# Designing a minibinder against cytochrome P450 2U1

The target was cytochrome P450 2U1 from Araneoidea, possibly a single domain of it.

Target sequence: MLEGNLAILFLGASDTIFSSLGWLYRLISKHKDIQEKVHTELMEVLGKDGRARYEERQKIPYTFAVLMEAQRFASNVPLSTTRRASQDIHINGYIIPKGSEITANLWALHHDPAYWDNPEEFLPERFLTDGGTKLIKNPPSYAPFSIGRRNCPGETIAWMEILFYFSETLKRFEVSAPPQKEPEFIIENGLVSRLAPQPLCFKERKL

Starting binder sequence: MPKRLKRVPAIAIEAFIDEDGELVFEVEFSFVDVVVDDDDDDDDDDDLALRLFKNMLRTMEEALEAKRQ

In silico complex, binder last:
Amino acid sequence: MLEGNLAILFLGASDTIFSSLGWLYRLISKHKDIQEKVHTELMEVLGKDGRARYEERQKIPYTFAVLMEAQRFASNVPLSTTRRASQDIHINGYIIPKGSEITANLWALHHDPAYWDNPEEFLPERFLTDGGTKLIKNPPSYAPFSIGRRNCPGETIAWMEILFYFSETLKRFEVSAPPQKEPEFIIENGLVSRLAPQPLCFKERKL
Amino acid sequence: MPKRLKRVPAIAIEAFIDEDGELVFEVEFSFVDVVVDDDDDDDDDDDLALRLFKNMLRTMEEALEAKRQ
């Protein structure tokens, strides 16, 4: 029975996947055409009862391309884990001495105009091939969670969980900005790039 | 015993009925400071963040069911 305002606060302990989903919801609230294409794909391929599974992401390529573009656009993990040079490294005319600590700028990797056309635009289609029907494999200049040969079981789990909750939400709800507040992408400083809080409206989809 | 502030994820949900009689959920994703023990290196367990989204979806579904009744 719901007869008044419902106000509930949930608290968690981890912020990486939380930040990724927060970015996703705000991005699709601004890009309603993209949101509708995701909803349509999910319903046509999976139906109301089907679950989005990471290992079957080629069956929902547009939806997964939206996830990939959100990770590129947000770059909410902007720096890689720090590594230490085991020897002098000669690169592009520079010498990085042995023992130097090296951290990759993942934000720069994802926004380099040499690799990304219009990097400040949110364009899921950049991760699609074959006329928009297939998800790209191994896109260049793209490393939202890690670089190189490191096995990262946390990365696969992150993709699985982001995909699951995003798809379950968009099958059931339309997400929009409140009438008096356009979506803004103001970053609060920190190791994980966090959006400044801003409410979004979730409304049950008909049919 | 030493204490520190920890920023943790938070989801706030408010519900209202719009001009068309539809139930709308206003959801805010934020971080809040909580006091924790200084030696509490909480697991970076993203499962806790997923509990937030599971709870969000369950809460919205339960409210929709309640409105139908």
């Amino acid at each position: 029975m719901l007869e008044g305002n419902l106000a509930i606060l949930f608290l968690g302990a981890s912020d990486t996947i939380f930040s990724s989903l927060g970015w996703l919801y705000r991005l699709i609230s601004k890009h309603k055409d993209i949101q509708e294409k995701v909803h349509t794909e999910l319903m046509e391929v999976l139906g109301k009862d089907g679950r989005a599974r990471y290992e079957e992401r080629q069956k929902i390529p547009y939806t997964f391309a939206v996830l990939m573009e959100a990770q590129r656009f947000a770059s909410n993990v902007p720096l890689s884990t720090t590594r230490r040079a085991s020897q002098d490294i000669h690169i592009n005319g520079y010498i990085i001495p042995k023992g130097s600590e090296i951290t990759a700028n993942l934000w720069a990797l994802h926004h380099d105009p040499a690799y990304w056309d219009n990097p400040e635009e949110f364009l899921p289609e950049r991760f699609l091939t074959d006329g928009g029907t297939k998800l790209i494999k191994n896109p260049p200049s793209y490393a939202p969670f890690s670089i190189g040969r490191r096995n990262c079981p946390g990365e696969t789990i992150a993709w699985m969980e982001i995909l699951f909750y995003f798809s379950e939400t968009l099958k059931r709800f339309e997400v929009s900005a409140p009438p008096q507040k356009e979506p803004e992408f103001i970053i609060e400083n920190g190791l994980v790039s966090r959006l400044a809080p801003q409410p979004l409206c979730f409304k049950e989809r008909k049919l | 015993m030493p204490k520190r502030l920890k920023r943790v994820p938070a989801i706030a949900i408010e519900a209202f009925i719009d001009e068309d009689g539809e139930l709308v959920f206003e959801v805010e994703f934020s971080f809040v400071d909580v006091v924790v023990d200084d030696d509490d290196d909480d697991d970076d367990d993203d499962d806790l963040a997923l509990r937030l989204f599971k709870n969000m979806l369950r809460t919205m579904e339960e409210a929709l069911e309640a409105k139908r009744q």

All structures and binding effects described here were computed, not measured.

## Candidate 1: R51K

Binder Arg51, in the helix, had no lasting contact with the target. With R51K, predicted binding was essentially unchanged, and the starting design remained the running best. Lysine found no steady partner either, so the choice between these positive side chains probably mattered little.

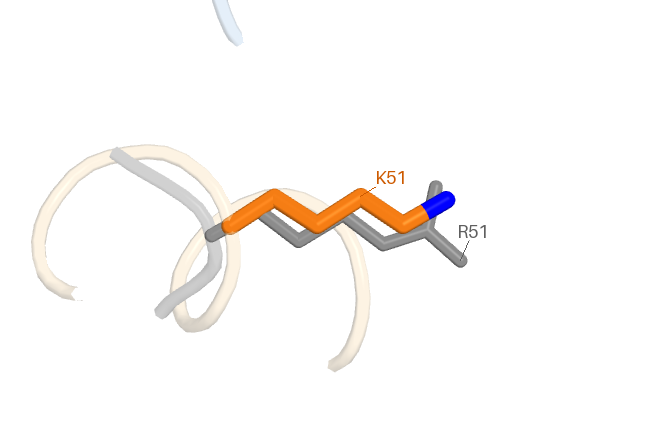
R51K with no target residue near enough to draw; close-ups show the old side chain in gray, the new in orange and target residues in blue. Each close-up shows one of several predicted models, with close polar atoms joined by dashes; only those that persist from model to model count as bonds in the text.

## Candidate 2: A12P

Binder Ala12 sat in a loop, grazing target Ile8 and Leu9. A12P was predicted to boost binding, and this candidate became the running best.

Proline made no steady target contact. Binder Phe29 gained contact with target Gly22, while binder Pro9 and Ile11 lost their backbone hydrogen bonds to target Gly12 and Phe10. These changes did not readily explain the gain, although proline may have stiffened the loop in a useful shape.

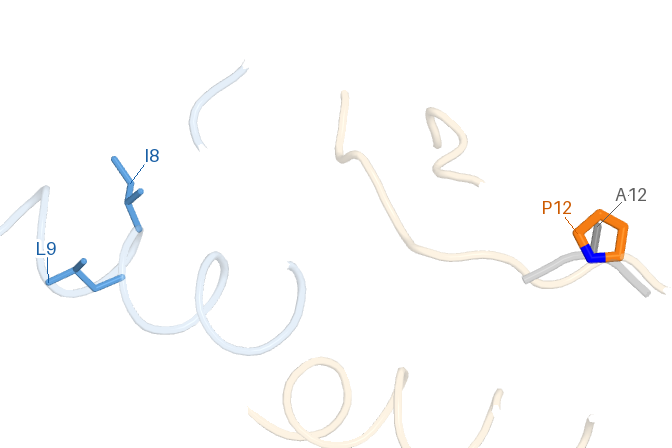
A12P beside target Ile8 and Leu9.

## Candidate 3: S30A

Binder Ser30, in the fourth strand, rested against target Pro197. S30A left predicted binding about the same and was not kept. Alanine still met Pro197, suggesting that the hydroxyl was dispensable. Elsewhere, binder Phe53 lost contact with target Tyr25.

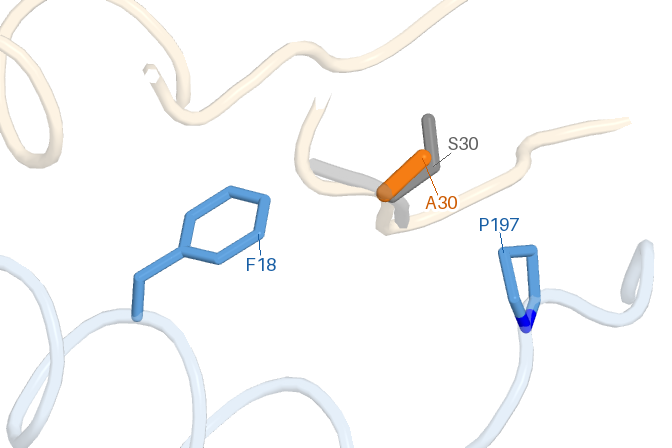
S30A with target Phe18 and Pro197.

## Candidate 4: F25M, D46H, F53Y, E61A

Binder Phe25, in the third strand, touched target Phe173 and paired its backbone with target Phe202, while loop residue Asp46 brushed target Phe10 and Ser14. In the binder helix, Phe53 lay among target Phe18, Leu21, Tyr25 and Tyr165, and Glu61 formed a salt bridge with target Arg172. With all four replaced, predicted binding was far weaker, and the set was discarded.

Met25 kept the old contacts, His46 hydrogen-bonded to target Glu161, and Tyr53 hydrogen-bonded to the backbone of target Phe18 but lost Tyr25. Ala61 gave up the salt bridge. That loss, or a hydroxyl in hydrophobic surroundings, may have outweighed the new bonds.

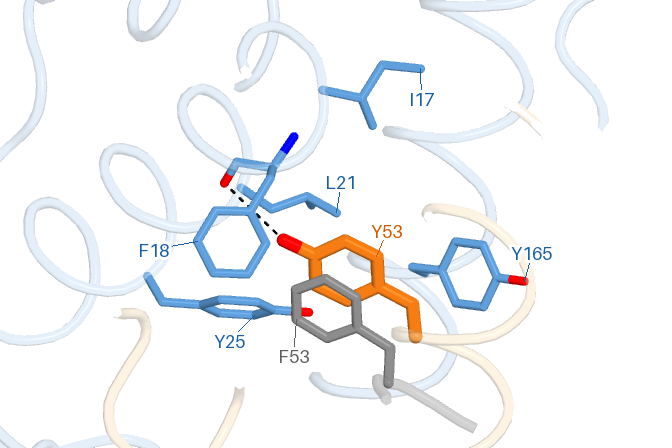
F53Y among target Ile17, Phe18, Leu21, Tyr25 and Tyr165.

## Candidate 5: E22D, F31Y, L48E, F53L

In the binder strands, Glu22 touched target Lys203 and formed a salt bridge with Lys206, and Phe31 met target Asp15, Phe18 and Arg194. In the binder helix, Leu48 had no steady partner and Phe53 occupied its hydrophobic pocket. The combined replacements made little difference to predicted binding and were not adopted.

Asp22 formed salt bridges with both lysines, Tyr31 hydrogen-bonded to Asp15, and Glu48 stayed unengaged. Leu53 kept target Leu21 and Tyr165 but lost Phe18 and Tyr25. A smaller hydrophobic residue seemed tolerable there, though the other changes could have masked a cost.

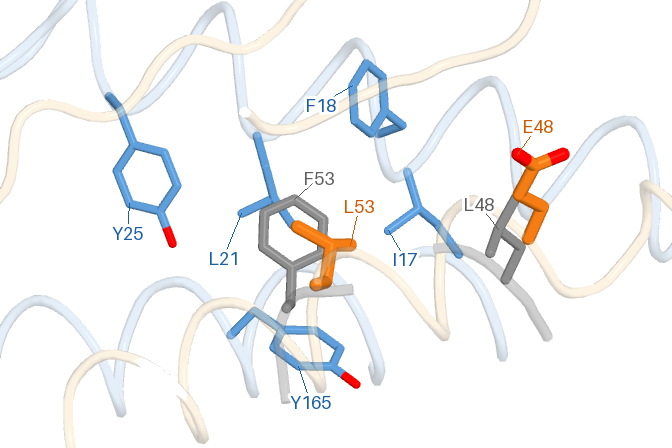
F53L and L48E with target Ile17, Phe18, Leu21, Tyr25 and Tyr165.

## Candidate 6: F31Y, L50G, F53K, E61Q

Binder Leu50, in the helix, leaned on target Glu161 and Tyr165. Binder Phe31 and Phe53 both touched target Phe18, and Glu61 paired with target Arg172. These replacements were predicted to diminish binding greatly, so the running best stood.

The complex could not be modelled reliably, leaving the new contacts unknown. Plausible causes included a charge in the hydrophobic pocket, a helix loosened by glycine and the loss of the negative charge facing Arg172.

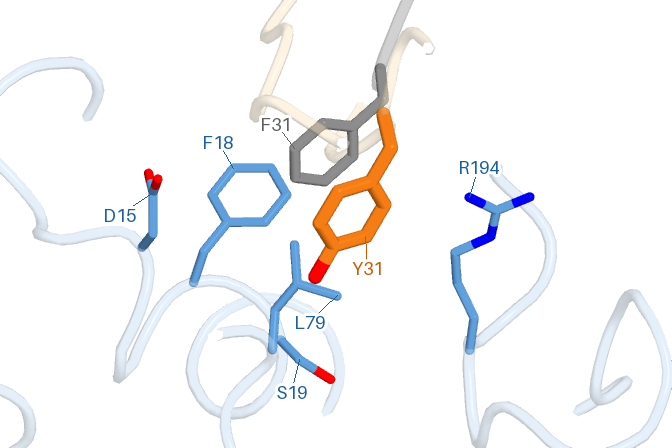
F31Y with target Asp15, Phe18, Ser19, Leu79 and Arg194.

## Candidate 7: E61D

This replacement shortened binder Glu61, the salt-bridge partner of target Arg172. Predicted binding held steady, and glutamate was retained. Aspartate formed the same bridge, suggesting that either acid had enough reach.

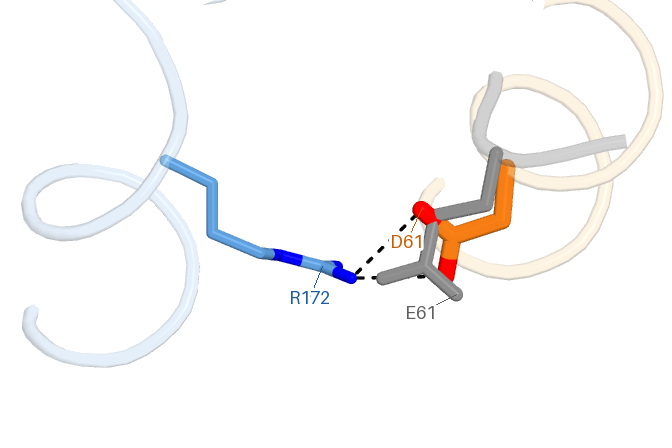
E61D opposite target Arg172.

## Candidate 8: A49Y

Binder Ala49, in the helix, sat against target Phe18. Predicted binding was weaker with A49Y, which was dropped. Tyrosine touched target Ser14 and Asp15 as well as Phe18, while binder Phe53 lost target Tyr25. That loss had been harmless in candidate 3, so crowding by the large ring seemed the likelier cause.

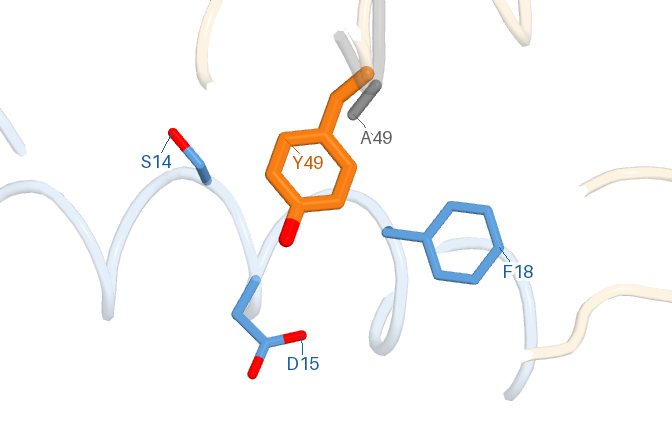
A49Y beside target Ser14, Asp15 and Phe18.

## Candidate 9: A10S, F31W, L50I, R58E

In the binder strands, Ala10 skimmed target Phe18, and Phe31 contacted target Asp15, Phe18 and Arg194. In the binder helix, Leu50 met target Glu161 and Tyr165, while Arg58 had no steady partner. Predicted binding was stronger, and all four replacements entered the running best.

Each new residue had the same partners as its predecessor, or still none. However, binder Ala49 gained contact with target Ser14 and Ile17, including a backbone hydrogen bond to Ser14. The broader tryptophan or the branched isoleucine may have adjusted the fit, but no single replacement could be credited.

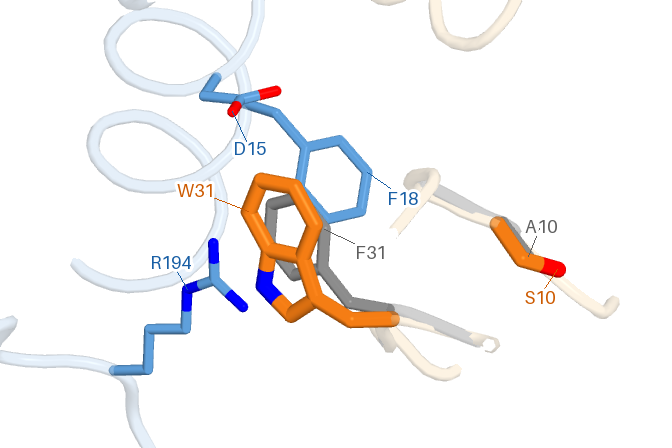
F31W and A10S with target Asp15, Phe18 and Arg194.

## Candidate 10: E28L

Binder Glu28, in a loop, lay against target Pro197. E28L gave comparable predicted binding and was not carried forward. Leucine spread across target Pro197, Gln198 and Pro199, while binder Phe29 lost target Gly22. The added contact may have been too superficial to help, or offset by that loss.

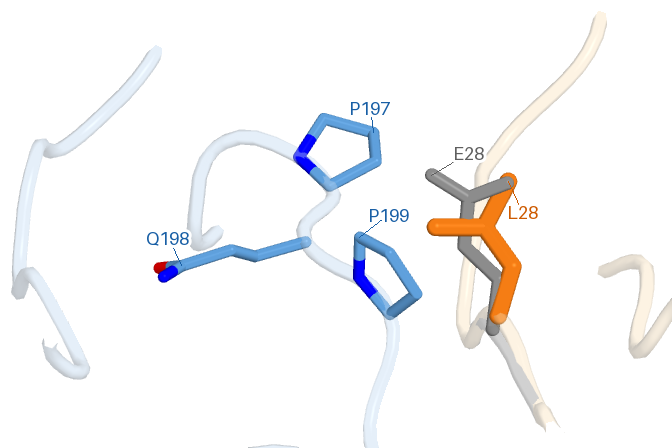
E28L along target Pro197, Gln198 and Pro199.

## Candidate 11: F53P

Binder Phe53 projected from the helix toward target Phe18, Leu21, Tyr25 and Tyr165. F53P was predicted to diminish binding and was rejected.

Proline retained only Leu21 and Tyr165, and binder Ala49 lost its hydrogen bond to target Ser14 and its contact with Ile17. Leucine had kept the same reduced set of pocket contacts in candidate 5 without a net penalty. Proline, which lacks the amide hydrogen needed for helical hydrogen bonding, therefore probably also disturbed the helix.

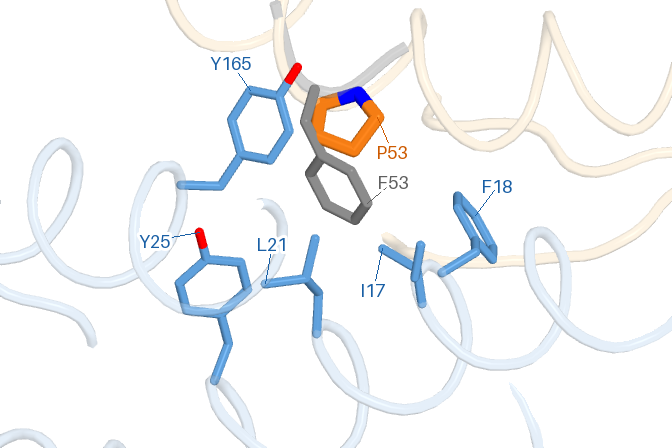
F53P among target Ile17, Phe18, Leu21, Tyr25 and Tyr165.

## Candidate 12: E61D

Binder Glu61 still paired with target Arg172 when E61D was tried on the updated running best. Again predicted binding hardly moved, and glutamate stayed. The salt bridge survived, supporting the idea that side-chain length had some leeway here.

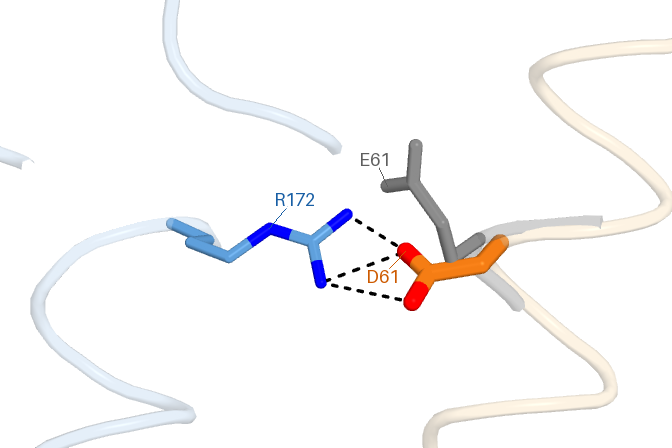
E61D beside target Arg172.

## Candidate 13: I50V

Binder Ile50 contacted target Glu161 and Tyr165 from the helix. Trimming it to valine had no appreciable effect on predicted binding, so isoleucine was kept. Valine reached both partners, implying that isoleucine's extra carbon contributed little.

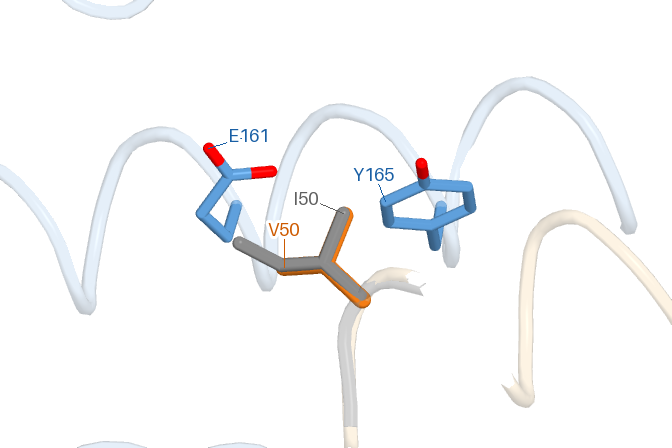
I50V against target Glu161 and Tyr165.

## Candidate 14: R7K, D46N, L57E, L64I

Binder Arg7, in the first strand, lay near the like-charged target Arg194, and loop residue Asp46 grazed target Ser14. In the binder helix, Leu57 touched target Tyr165, and Leu64 met target Phe173 and Glu204. Predicted binding came out weaker, and none of the replacements was kept.

Lys7 rested against Arg194, Asn46 reached target Phe10, and Ile64 kept its partners. Glu57 lost Tyr165, and binder Ala49 lost its hydrogen bond to Ser14. A charge on the helix's hydrophobic face was a likely cause, though L57E was not tested alone.

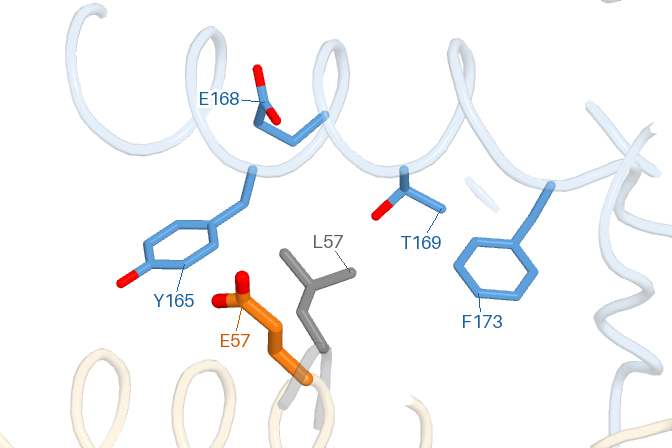
L57E with target Tyr165, Glu168, Thr169 and Phe173.

## Candidate 15: P12A, D46S, I50L, E58R

Binder Pro12 and Glu58 had no steady target partners, Asp46 brushed target Ser14, and Ile50 met target Glu161 and Tyr165. Three of these replacements restored starting residues. Together with D46S, they were predicted to diminish binding, and the running best was retained.

Contacts at the replaced positions were unchanged, but the binder shifted on the target. Its Ala49 lost target Phe18 and the hydrogen bond to Ser14, while its Val8 and Pro9 picked up target Leu11 and Ala13. Given candidate 2, removing the proline plausibly contributed.

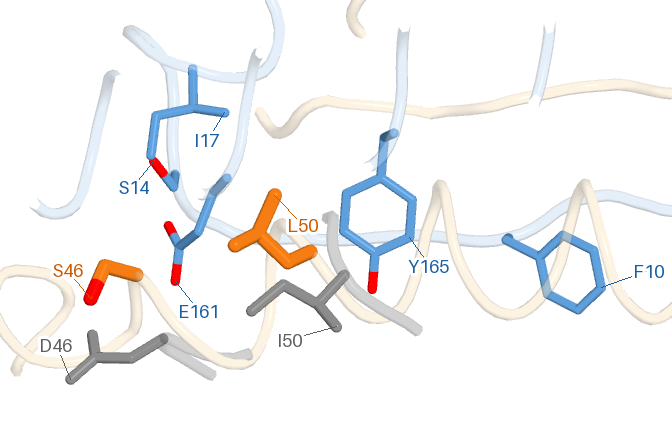
I50L and D46S with target Phe10, Ser14, Ile17, Glu161 and Tyr165.

## Candidate 16: E22D

Binder Glu22, in the third strand, lay alongside target Lys203. Predicted binding with E22D was much the same, and it was not adopted. Aspartate added salt bridges to target Lys203 and Lys206. Such pairs often gain little when water competes for the charges, which may have applied here.

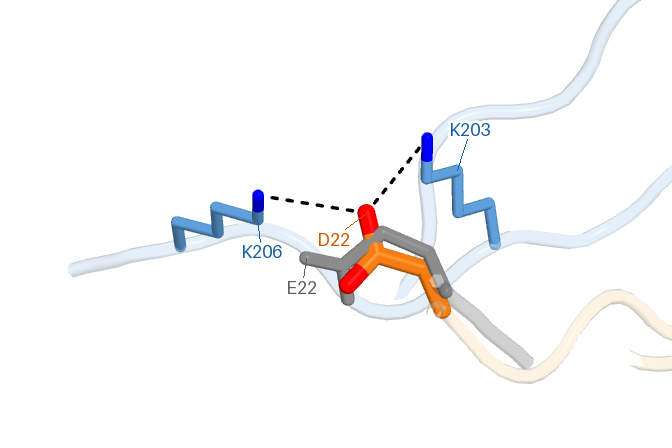
E22D near target Lys203 and Lys206.

## Candidate 17: V27F, D45N, M60H, E61R

Binder Val27, in the third strand, paired its backbone with target Leu200 and touched Phe202, while loop residue Asp45 skimmed target Ser14. In the binder helix, Met60 contacted target Phe173 and Phe202, and Glu61 bridged to target Arg172. Predicted binding was much weaker, and the candidate was set aside.

No dependable arrangement of the complex emerged. Phenylalanine might have crowded the paired strands, histidine added polarity to a hydrophobic patch, and arginine could have repelled Arg172.

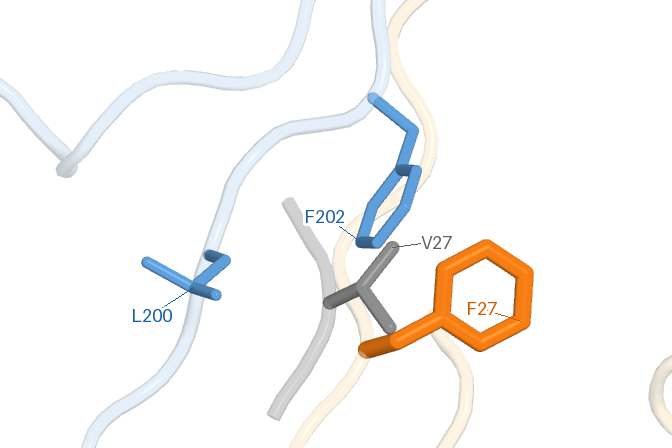
V27F with target Leu200 and Phe202.

## Candidate 18: R7M, F25E, E26V, F29L

Binder Arg7 lay near target Arg194. In the binder's third strand, Phe25 engaged target Phe173 and Phe202, and Glu26 touched target Pro199. Binder loop residue Phe29 nestled among target Phe18, Gly22, Tyr25 and Phe202. The replacements were predicted to diminish binding sharply and were discarded.

The binder's placement was too uncertain to assign contacts. Putting a charge at position 25 while shrinking position 29 may have undermined the hydrophobic center of the interface.

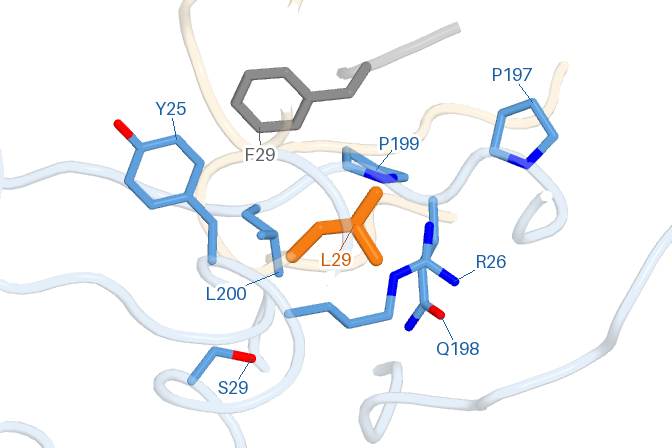
F29L overlaid on the running best's pose, with target Tyr25, Arg26, Ser29 and Pro197 through Leu200.

## The final design

Candidate 9 was the best overall, carrying A10S, A12P, F31W, L50I and R58E. Its predicted binding was stronger than the starting design's, and its interface was modelled with confidence.

Final binder sequence: MPKRLKRVPSIPIEAFIDEDGELVFEVEFSWVDVVVDDDDDDDDDDDLAIRLFKNMLETMEEALEAKRQ

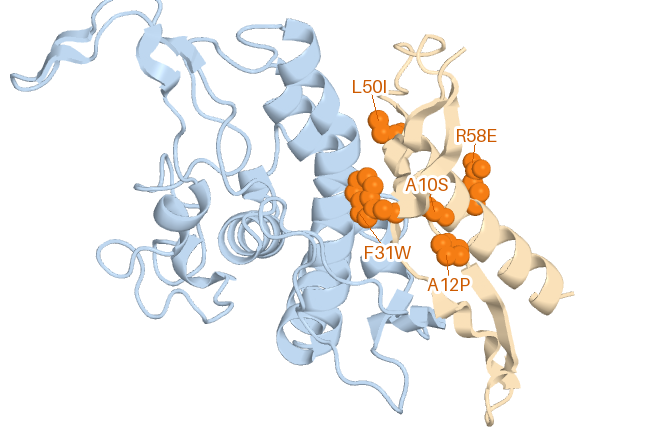
The whole final complex, with the target pale blue, the binder pale orange and side chains that differ from the start as orange spheres.

## What the predictions favored

The modelled interface rested on a binder strand and helix. Binder Phe25 and Val27 paired their backbones with target Phe202 and Leu200. Binder Phe29, Trp31 and Phe53 gathered around target Phe18, while Ile50, Leu57, Met60 and Leu64 extended the hydrophobic face over target Tyr165 and Phe173. Binder Asp18, Glu61 and Arg68 supplied opposite charges to target Lys203, Arg172 and Glu204, respectively.

In the binder, the predictions favored proline at 12, a small side chain at 49 and an aromatic residue at 31, where tryptophan's own contribution was not isolated. Isoleucine or valine suited 50, and phenylalanine, or possibly leucine, suited 53. Either acid served at 61, whereas every candidate without one there fared far worse, always alongside other replacements.

The clearest things to avoid were a bulky ring at 49 and proline at 53. Combined replacements also cautioned against charges at 25, 53 and 57, glycine at 50, bulk at 27 and polarity at 60. Extra contacts at 22 or 28 were not enough to strengthen predicted binding.